A serine at the start of a helix, just after an aspartate, marked the binding site on the target, a carrier domain-containing protein from Pseudomonadota. The binder was a 120-residue nanobody.

Target sequence: MTTLSSPAEANAKLEREVAQLMVSALNLEVAPESIQADSELYGDGLGLDSIDILEIALVVSKQYGIQMKTEGEDNFAIFKSLRSLSAYIAEKRTK

Starting nanobody: QVQLVESGGGLVQPGGSLRLSCAASGFTFGSYVMTWVRQAPGKGPEWIAVIWDDGRILRTDSTKGRFTISRDNAKNTLYLQMTSLKPEDTALYYCAKYEKDSKFLLKMYRGPGTQVTVSS

Computed backbone of the complex, before any changes:
Amino acid sequence: MTTLSSPAEANAKLEREVAQLMVSALNLEVAPESIQADSELYGDGLGLDSIDILEIALVVSKQYGIQMKTEGEDNFAIFKSLRSLSAYIAEKRTK
Amino acid sequence: QVQLVESGGGLVQPGGSLRLSCAASGFTFGSYVMTWVRQAPGKGPEWIAVIWDDGRILRTDSTKGRFTISRDNAKNTLYLQMTSLKPEDTALYYCAKYEKDSKFLLKMYRGPGTQVTVSS
């Protein structure tokens, strides 16, 4: 993309990309568009477990050039929702 | 008591190869996701590769496909085959057991590591 959109449009675009990445990586049985951005990923929301979160961390790291840390960050806050994960990616991405 | 003991590190010239081993004890090795992580001086830890209990593998792009993770569940041993080593691969390499029921996400139990130094 050679022209920047508004912050809200850029955030929404990234959220759609990340939703697709999660659905593909985990073979989820939902459409990416159906994932509510503020719904919890871990536990009662989307029902992901800690192994699923590891896989998301690795594929996100690969796709966006992010080095996720095993300690020193609040991973529950980062992986709370599609929105929080996407905001983290927007802040930390290198590609 | 869970123990992970890495070996096989050392000084190697650029372009060289090393095979790292990690001897595991104190848990049912074949039931756990295992990883190799490296940490260069002054840097944060970096995942290299993950191998699931069923043998599925996921590797990060940081090594450009030069490193291959494997496991031998009969010997309770995790391996990292490294080839085409470069100076930027200099780091402490440690294996880790992923703590799937941890209170903290992405928590791993790790060994003390084995040093790999790539220099002329």
């Amino acid at each position: 993309m050679t022209t920047l959109s508004s912050p809200a449009e850029a955030n929404a675009k990234l959220e759609r990309e990340v939703a697709q990445l999660m659905v593909s990586a985990l073979n989820l049985e939902v459409a990416p568009e159906s994932i509510q951005a503020d719904s919890e990923l871990y536990g009662d929301g989307l029902g992901l477990d800690s192994i699923d979160i590891l896989e998301i961390a690795l594929v996100v790291s690969k796709q966006y050039g992010i080095q996720m840390k095993t300690e020193g960050e609040d991973n529950f806050a980062i992986f709370k929702s599609l929105r929080s994960l996407s905001a983290y990616i927007a802040e930390k991405r290198t590609k | 008591q869970v123990q992970l003991v890495e070996s096989g590190g050392g000084l190697v010239q650029p372009g060289g190869s090393l095979r790292l081993s990690c001897a595991a004890s104190g848990f049912t090795f074949g039931s756990y996701v295992m990883t190799w992580v490296r940490q260069a001086p002054g840097k944060g830890p970096e995942w290299i590769a993950v191998i699931w209990d069923d043998g599925r593998i996921l590797r990060t792009d940081s090594t450009k496909g030069r490193f291959t993770i494997s496991r031998d569940n009969a010997k309770n041993t995790l391996y990292l085959q490294m080839t085409s080593l470069k100076p930027e691969d200099t780091a402490l390499y440690y294996c880790a057991k992923y703590e799937k029921d941890s209170k903290f996400l992405l928590k791993m139990y790790r060994g003390p590591g084995t040093q790999v130094t790539v220099s002329s």

All structures and outcomes here were predicted by computation, and none was measured experimentally. Numbering is sequential along each chain and follows no antibody scheme.

## Step 1

R56T/Y98R/L105V/L106I was made on the starting design. Binder R56 had a salt bridge to target E55, Y98 lay against target S50, I51 and L54, and the two CDR3 leucines covered a patch including target Y42, I53, F76 and F79.

This form was predicted to grip the target less tightly. It could not be placed reliably, so poorer hydrophobic packing was only a possible cause.

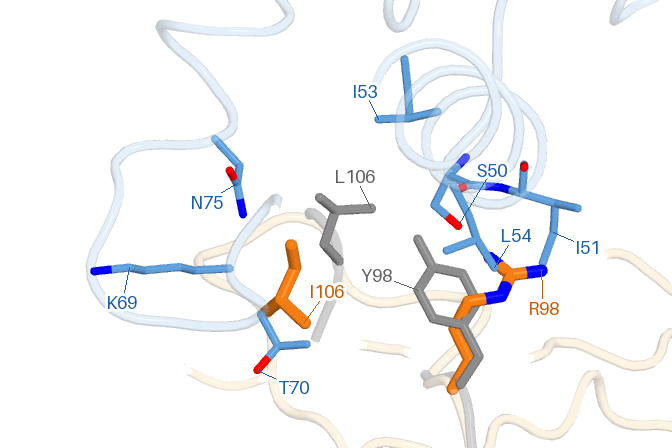
L106I and Y98R overlaid on the earlier pose near target I53 and L54, with old side chains gray, new ones orange and target residues blue. Each close-up shows one of several predicted models, with close polar atoms joined by dashes; the text follows the consensus of the predictions, so the two can differ.

## Step 2

V33G/Y98P/K100Y changed a valine touching target I51 and two residues hydrogen-bonded to target S50.

Compared with the current lead, still the starting design, it showed a loss of predicted affinity. Its binding geometry was uncertain, but glycine and proline may have removed packing and disturbed the loops.

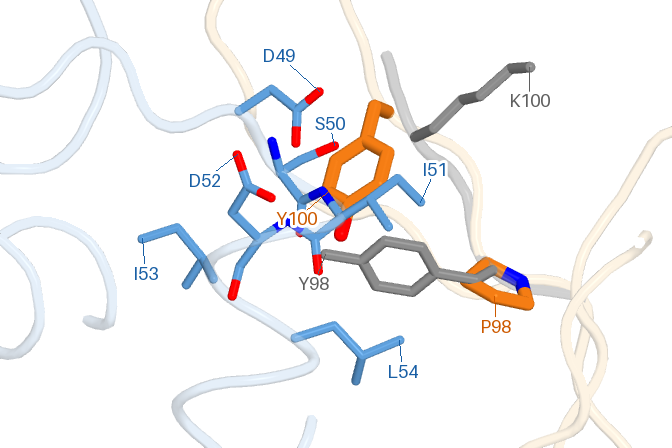
Y98P and K100Y overlaid on the earlier pose near target S50 and I51.

## Step 3

In D54N/L58W/R59Y/F104Y, binder L58 had rested on the target's own L58, and F104 had grazed target F76. Binder D54 and R59 had no stable contacts.

The variant scored a large gain in predicted affinity and became the current lead. W58 spanned target L58 and K62, Y59 brushed K62, and Y104 met target G72, while N54 stayed free. The broad indole plausibly buried more nonpolar surface, though no substitution was tested alone.

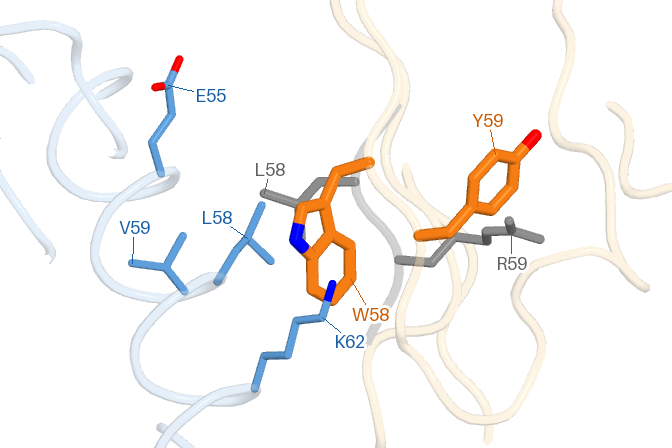
L58W and R59Y beside target L58 and K62.

## Step 4

T28G/K103P/L105H came next. Binder T28 had no steady partner, K103 skimmed target F76, and L105 sat against target Y42, N75, F76 and F79.

With these in the sequence, predicted affinity was much lower. The binder shifted, with P103 and H105 making backbone hydrogen bonds to target S50 while Y98 let go of S50 and I51. Those losses may have mattered, but the contacts did not settle the cause.

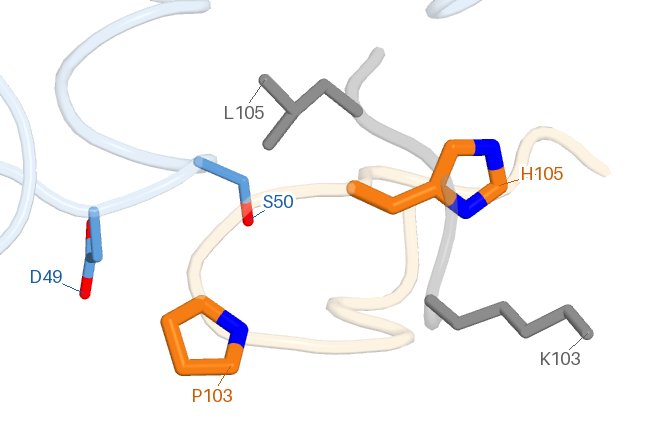
L105H and K103P near target D49 and S50, with the old binder overlaid on the new pose.

## Step 5

W58L/Y104L/K107P replaced the rings touching target L58, K62 and G72. Binder K107 had a backbone hydrogen bond to target T70 and a salt bridge to E71.

The modelled effect on binding was strongly detrimental. In a shifted pose, L104 reached target Y42, I53 and F76, but P107 held nothing. Proline lacks both the charge and the backbone NH of lysine, which probably contributed.

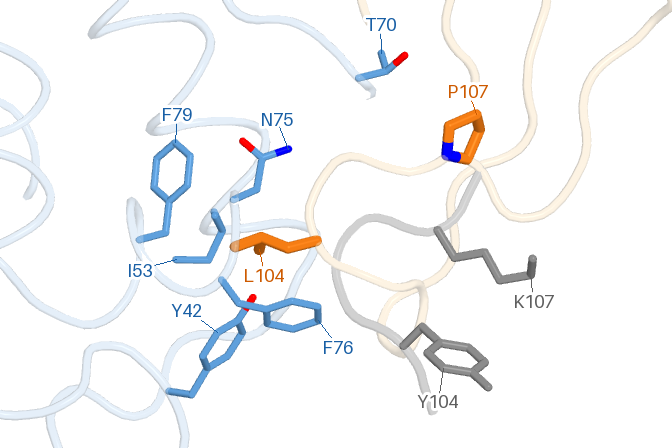
Y104L and K107P near target Y42, T70 and F76, with the old binder overlaid on the new pose.

## Step 6

R56K/Y98F/L105F altered the salt bridge to target E55, the tyrosine bonded to the backbone of target S50, and the leucine on the target's aromatic patch.

This form was expected to hold the target less tightly. K56 kept the bridge and F105 kept the patch, but F98, lacking a hydroxyl, lost its hydrogen bond. Binder K107 also lost its bridge to target E71, and either loss could have hurt.

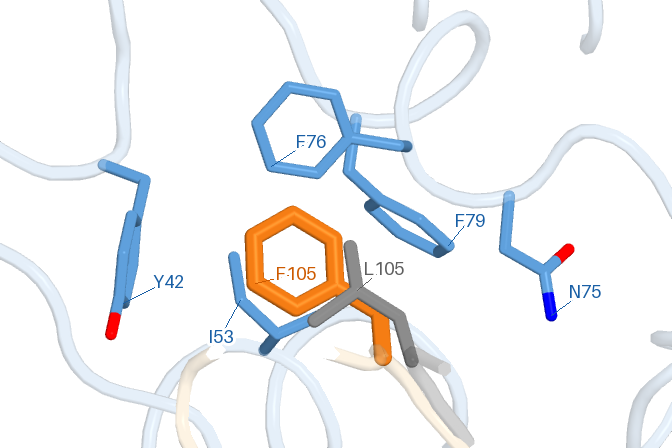
L105F among target Y42, I53, F76 and F79.

## Step 7

T28P/W58L/D101V/Y104F changed two residues without lasting contacts, along with W58, on target L58 and K62, and Y104, on target G72.

Relative to the current lead, predicted affinity was about unchanged, and the lead was kept. The pose shifted: binder L58 touched only target L58, F104 reached target Y42 and F76, and Y98 bonded to target T70. These new contacts may have offset the missing indole.

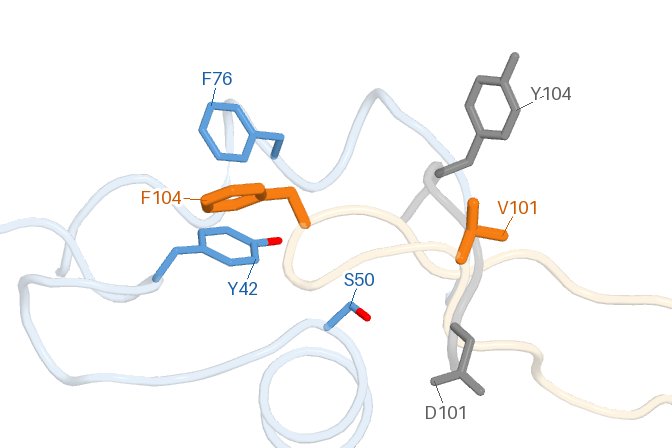
Y104F and D101V with target Y42, S50 and F76, the old binder overlaid on the new pose.

## Step 8

In V33Y/L105E/L106V, binder V33 had lightly touched target I51 and L54. L105 lay on the aromatic patch, and L106 nestled among target I53, L54, A57, M68, T70 and F79.

The computed result was a large loss in affinity. No dependable pose emerged, but a carboxylate and a shorter side chain would likely suit this nonpolar surface poorly.

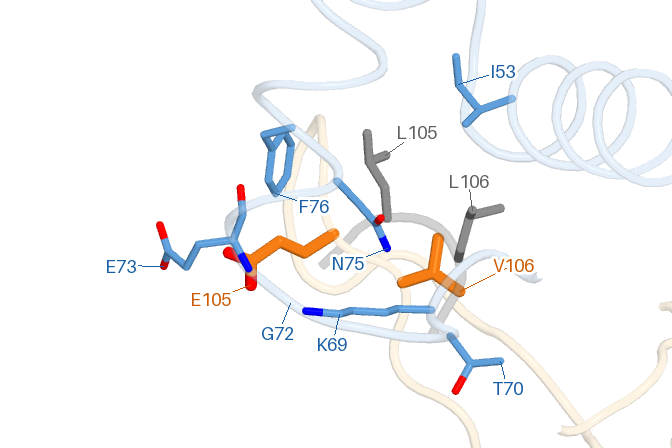
L106V and L105E overlaid on the earlier pose near target I53, T70 and F76.

## Step 9

W58M/Y59D/L105T/L106T replaced the same two leucines and both CDR2 rings beside target K62.

Once these were in, expected affinity was far lower. The complex could not be modelled with confidence. Small, polar threonines were probably poor substitutes for leucine against hydrophobic side chains.

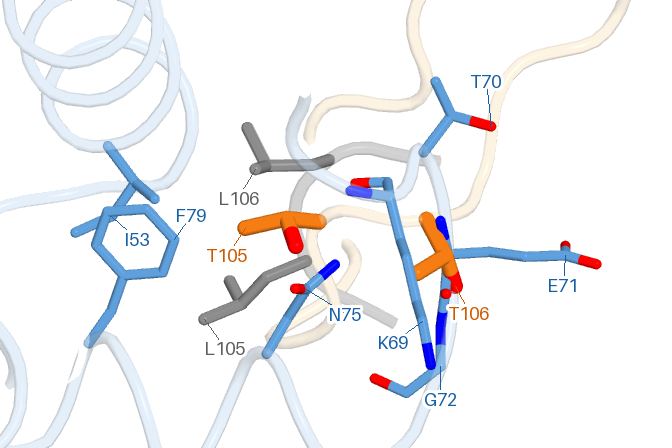
L106T and L105T overlaid on the earlier pose near target I53, N75 and F79.

## Step 10

D101I/K103P/L105H changed an aspartate with no steady contact, the lysine skimming target F76, and the leucine on the aromatic patch.

The predicted effect on binding was favorable, and this became the current lead. The pose shifted, pairing the P103 backbone with that of target S50 and hydrogen-bonding H105 to target E73. Binder Y104 now covered target Y42 and F76, L106 moved to target S50, I51 and L54, and the framework gained contacts with target Q67 and T70.

Step 4 had shared K103P/L105H, so the difference lay in adding D101I or keeping T28. Neither position held the target, which suggested an indirect effect on loop shape.

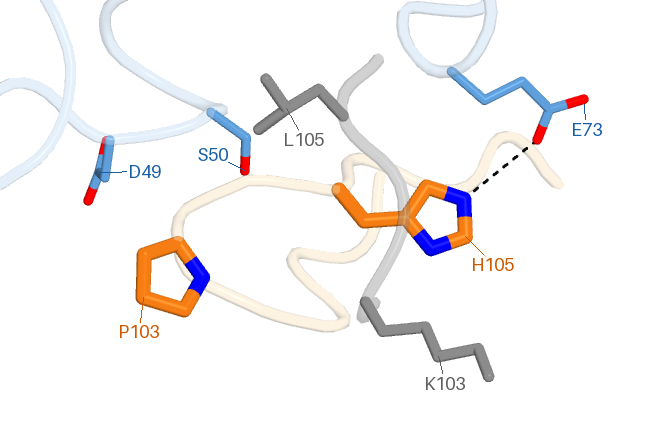
L105H and K103P near target S50 and E73, with the old binder overlaid on the new pose.

## Step 11

P103G/L106H/M108Q replaced the proline bonded to target S50, the leucine on target S50, I51 and L54, and a methionine against target T70 and E71.

This form was predicted to grip far less tightly. It adopted a different pose, where H106 bonded to target D49 and neither G103 nor Q108 kept a contact. A more flexible, more polar loop probably seated poorly.

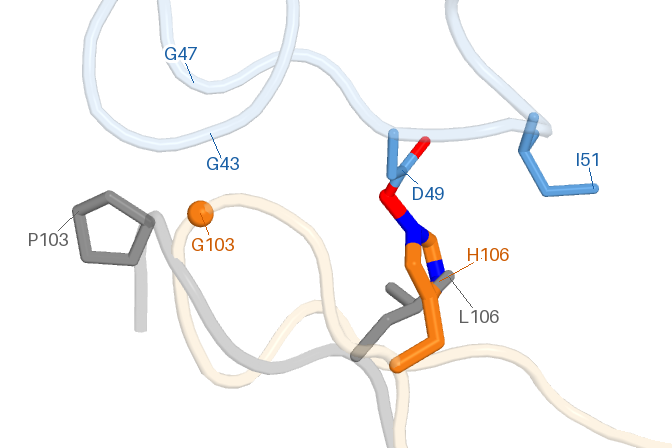
L106H and P103G near target D49 and I51, with the old binder overlaid on the new pose.

## Step 12

In V33F/V50N/S102D/Y104E, binder V33 had grazed target I51 and L54, and V50 had touched target L58. S102 made a backbone hydrogen bond to target S50, and Y104 lay on target Y42 and F76.

Against the current lead, the variant showed a large loss of modelled affinity. Its placement was unresolved. Polar groups facing nonpolar surface, or added negative charge near target D49, might have been responsible.

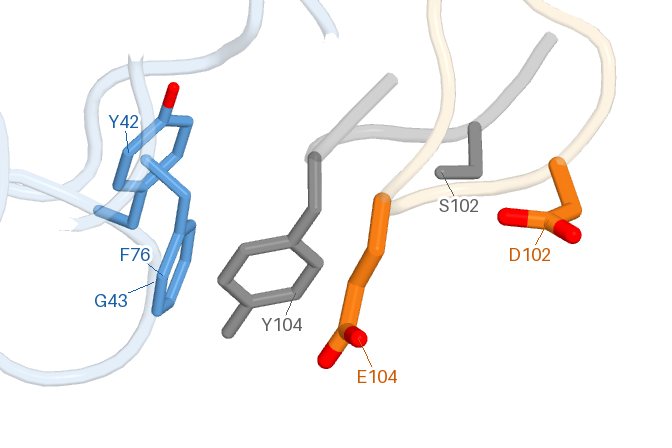
Y104E and S102D overlaid on the earlier pose near target Y42 and F76.

## Step 13

R56K/W58Y/Y98W changed the partner of target E55, the indole on target L58 and K62, and the tyrosine that touched target L54 and bonded to the T70 backbone.

The variant scored a loss in predicted affinity. K56 kept its bridge and Y58 bonded to target E55 but left K62. W98 packed without the hydrogen bond, and the framework's backbone bonds to target Q67 disappeared. The new contacts apparently did not repay these losses.

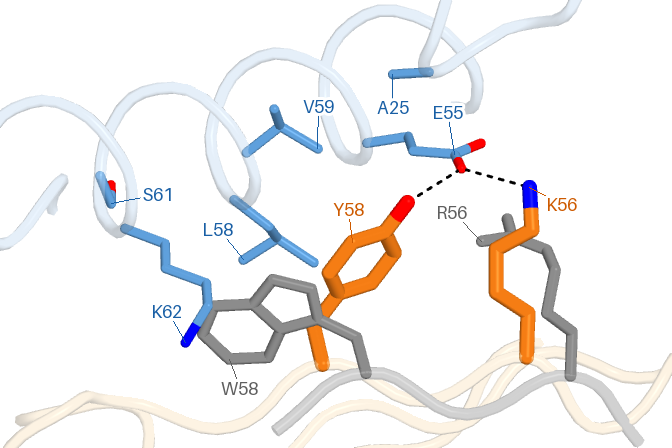
W58Y and R56K beside target E55, L58 and V59.

## Step 14

W52Y/Y59Q/Y98R/Y104F changed four binder aromatics. W52 had lain on target E55 and L58, Y59 had a backbone bond to K62, Y98 engaged L54 and T70, and Y104 covered Y42 and F76.

With these in place, computed affinity was much lower, and no trustworthy pose was found. As in step 1, arginine near target L54 was a suspect, though never isolated.

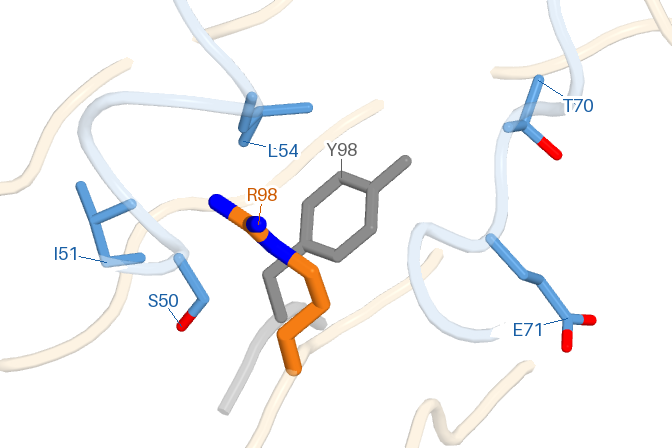
Y98R overlaid on the earlier pose near target L54 and T70.

## Step 15

W58L/Y59R/K100R/Y104P altered the two rings by target K62 and the tyrosine on the aromatic patch. Binder K100 had touched target I51 and formed a salt bridge with D49.

The expected effect on binding was strongly detrimental. R100 lost its contacts despite keeping the charge, and binder L58 missed target K62. R59 kept the backbone bond and P104 still reached the patch, though proline may have reshaped CDR3.

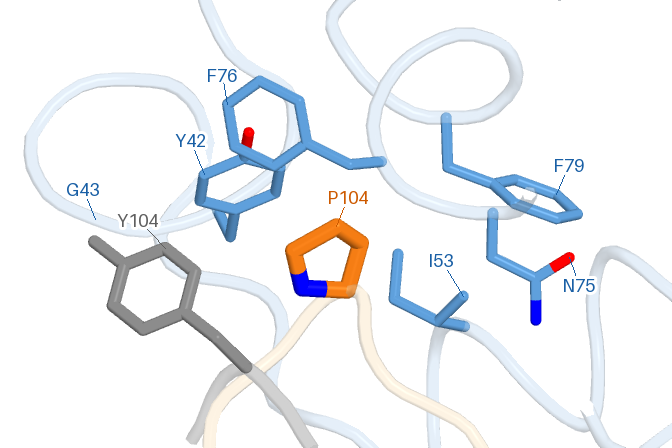
Y104P among target Y42, I53, N75 and F76.

## Step 16

W52F/P103Y/L106S replaced the tryptophan on target E55 and L58, the proline at target S50, and the leucine on target I51 and L54.

This form was predicted to hold the target much less tightly. It had no reliable pose, but a less constrained loop and the loss of a hydrophobic anchor were plausible causes.

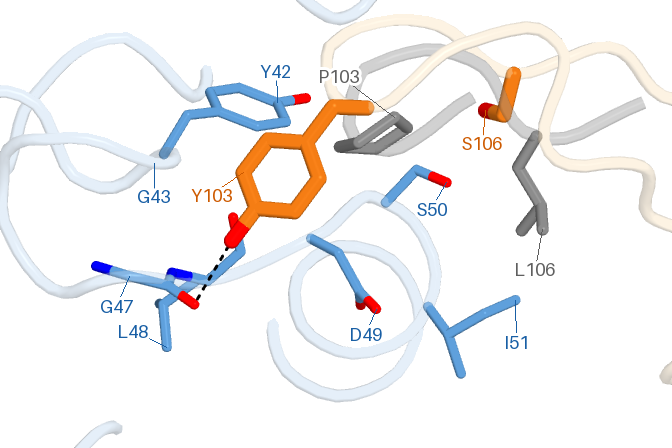
P103Y and L106S near target D49, S50 and I51.

## What the predictions favored

The best design came from step 10 and carried D54N/L58W/R59Y/D101I/K103P/F104Y/L105H. Its predicted binding was far better than that of the start.

Final sequence: QVQLVESGGGLVQPGGSLRLSCAASGFTFGSYVMTWVRQAPGKGPEWIAVIWDNGRIWYTDSTKGRFTISRDNAKNTLYLQMTSLKPEDTALYYCAKYEKISPYHLKMYRGPGTQVTVSS

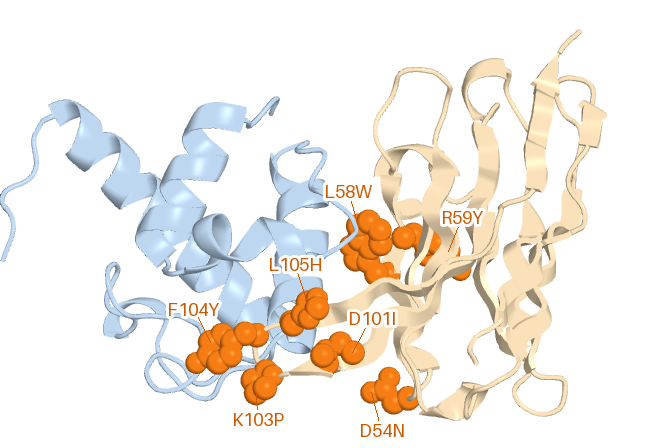
The final complex, with the target pale blue, the binder pale orange and side chains that differ from the start as orange spheres.

The predictions favored hydrophobic cover for the target helix bearing I51, L54 and L58, supplied by binder W47, V50, W52, W58, Y98 and L106. They also favored an aromatic ring at binder position 104 against target Y42 and F76, with M108 resting on target T70 and E71.

Polar contacts ringed this core. Binder R56 and K100 paired with target E55 and D49, binder D61 with target K62 and K95, and the Y98 side chain with the backbone of target T70. Backbone hydrogen bonds held target S50, K62 and Q67. Binder P103 and H105, the latter bonded to target E73, were favored only alongside I101 and T28.

The predictions argued against smaller or polar residues at binder position 106, nonaromatic ones at 104, and replacing Y98, even with another ring. Every such variant fared worse, although each carried other substitutions that may have shared the blame.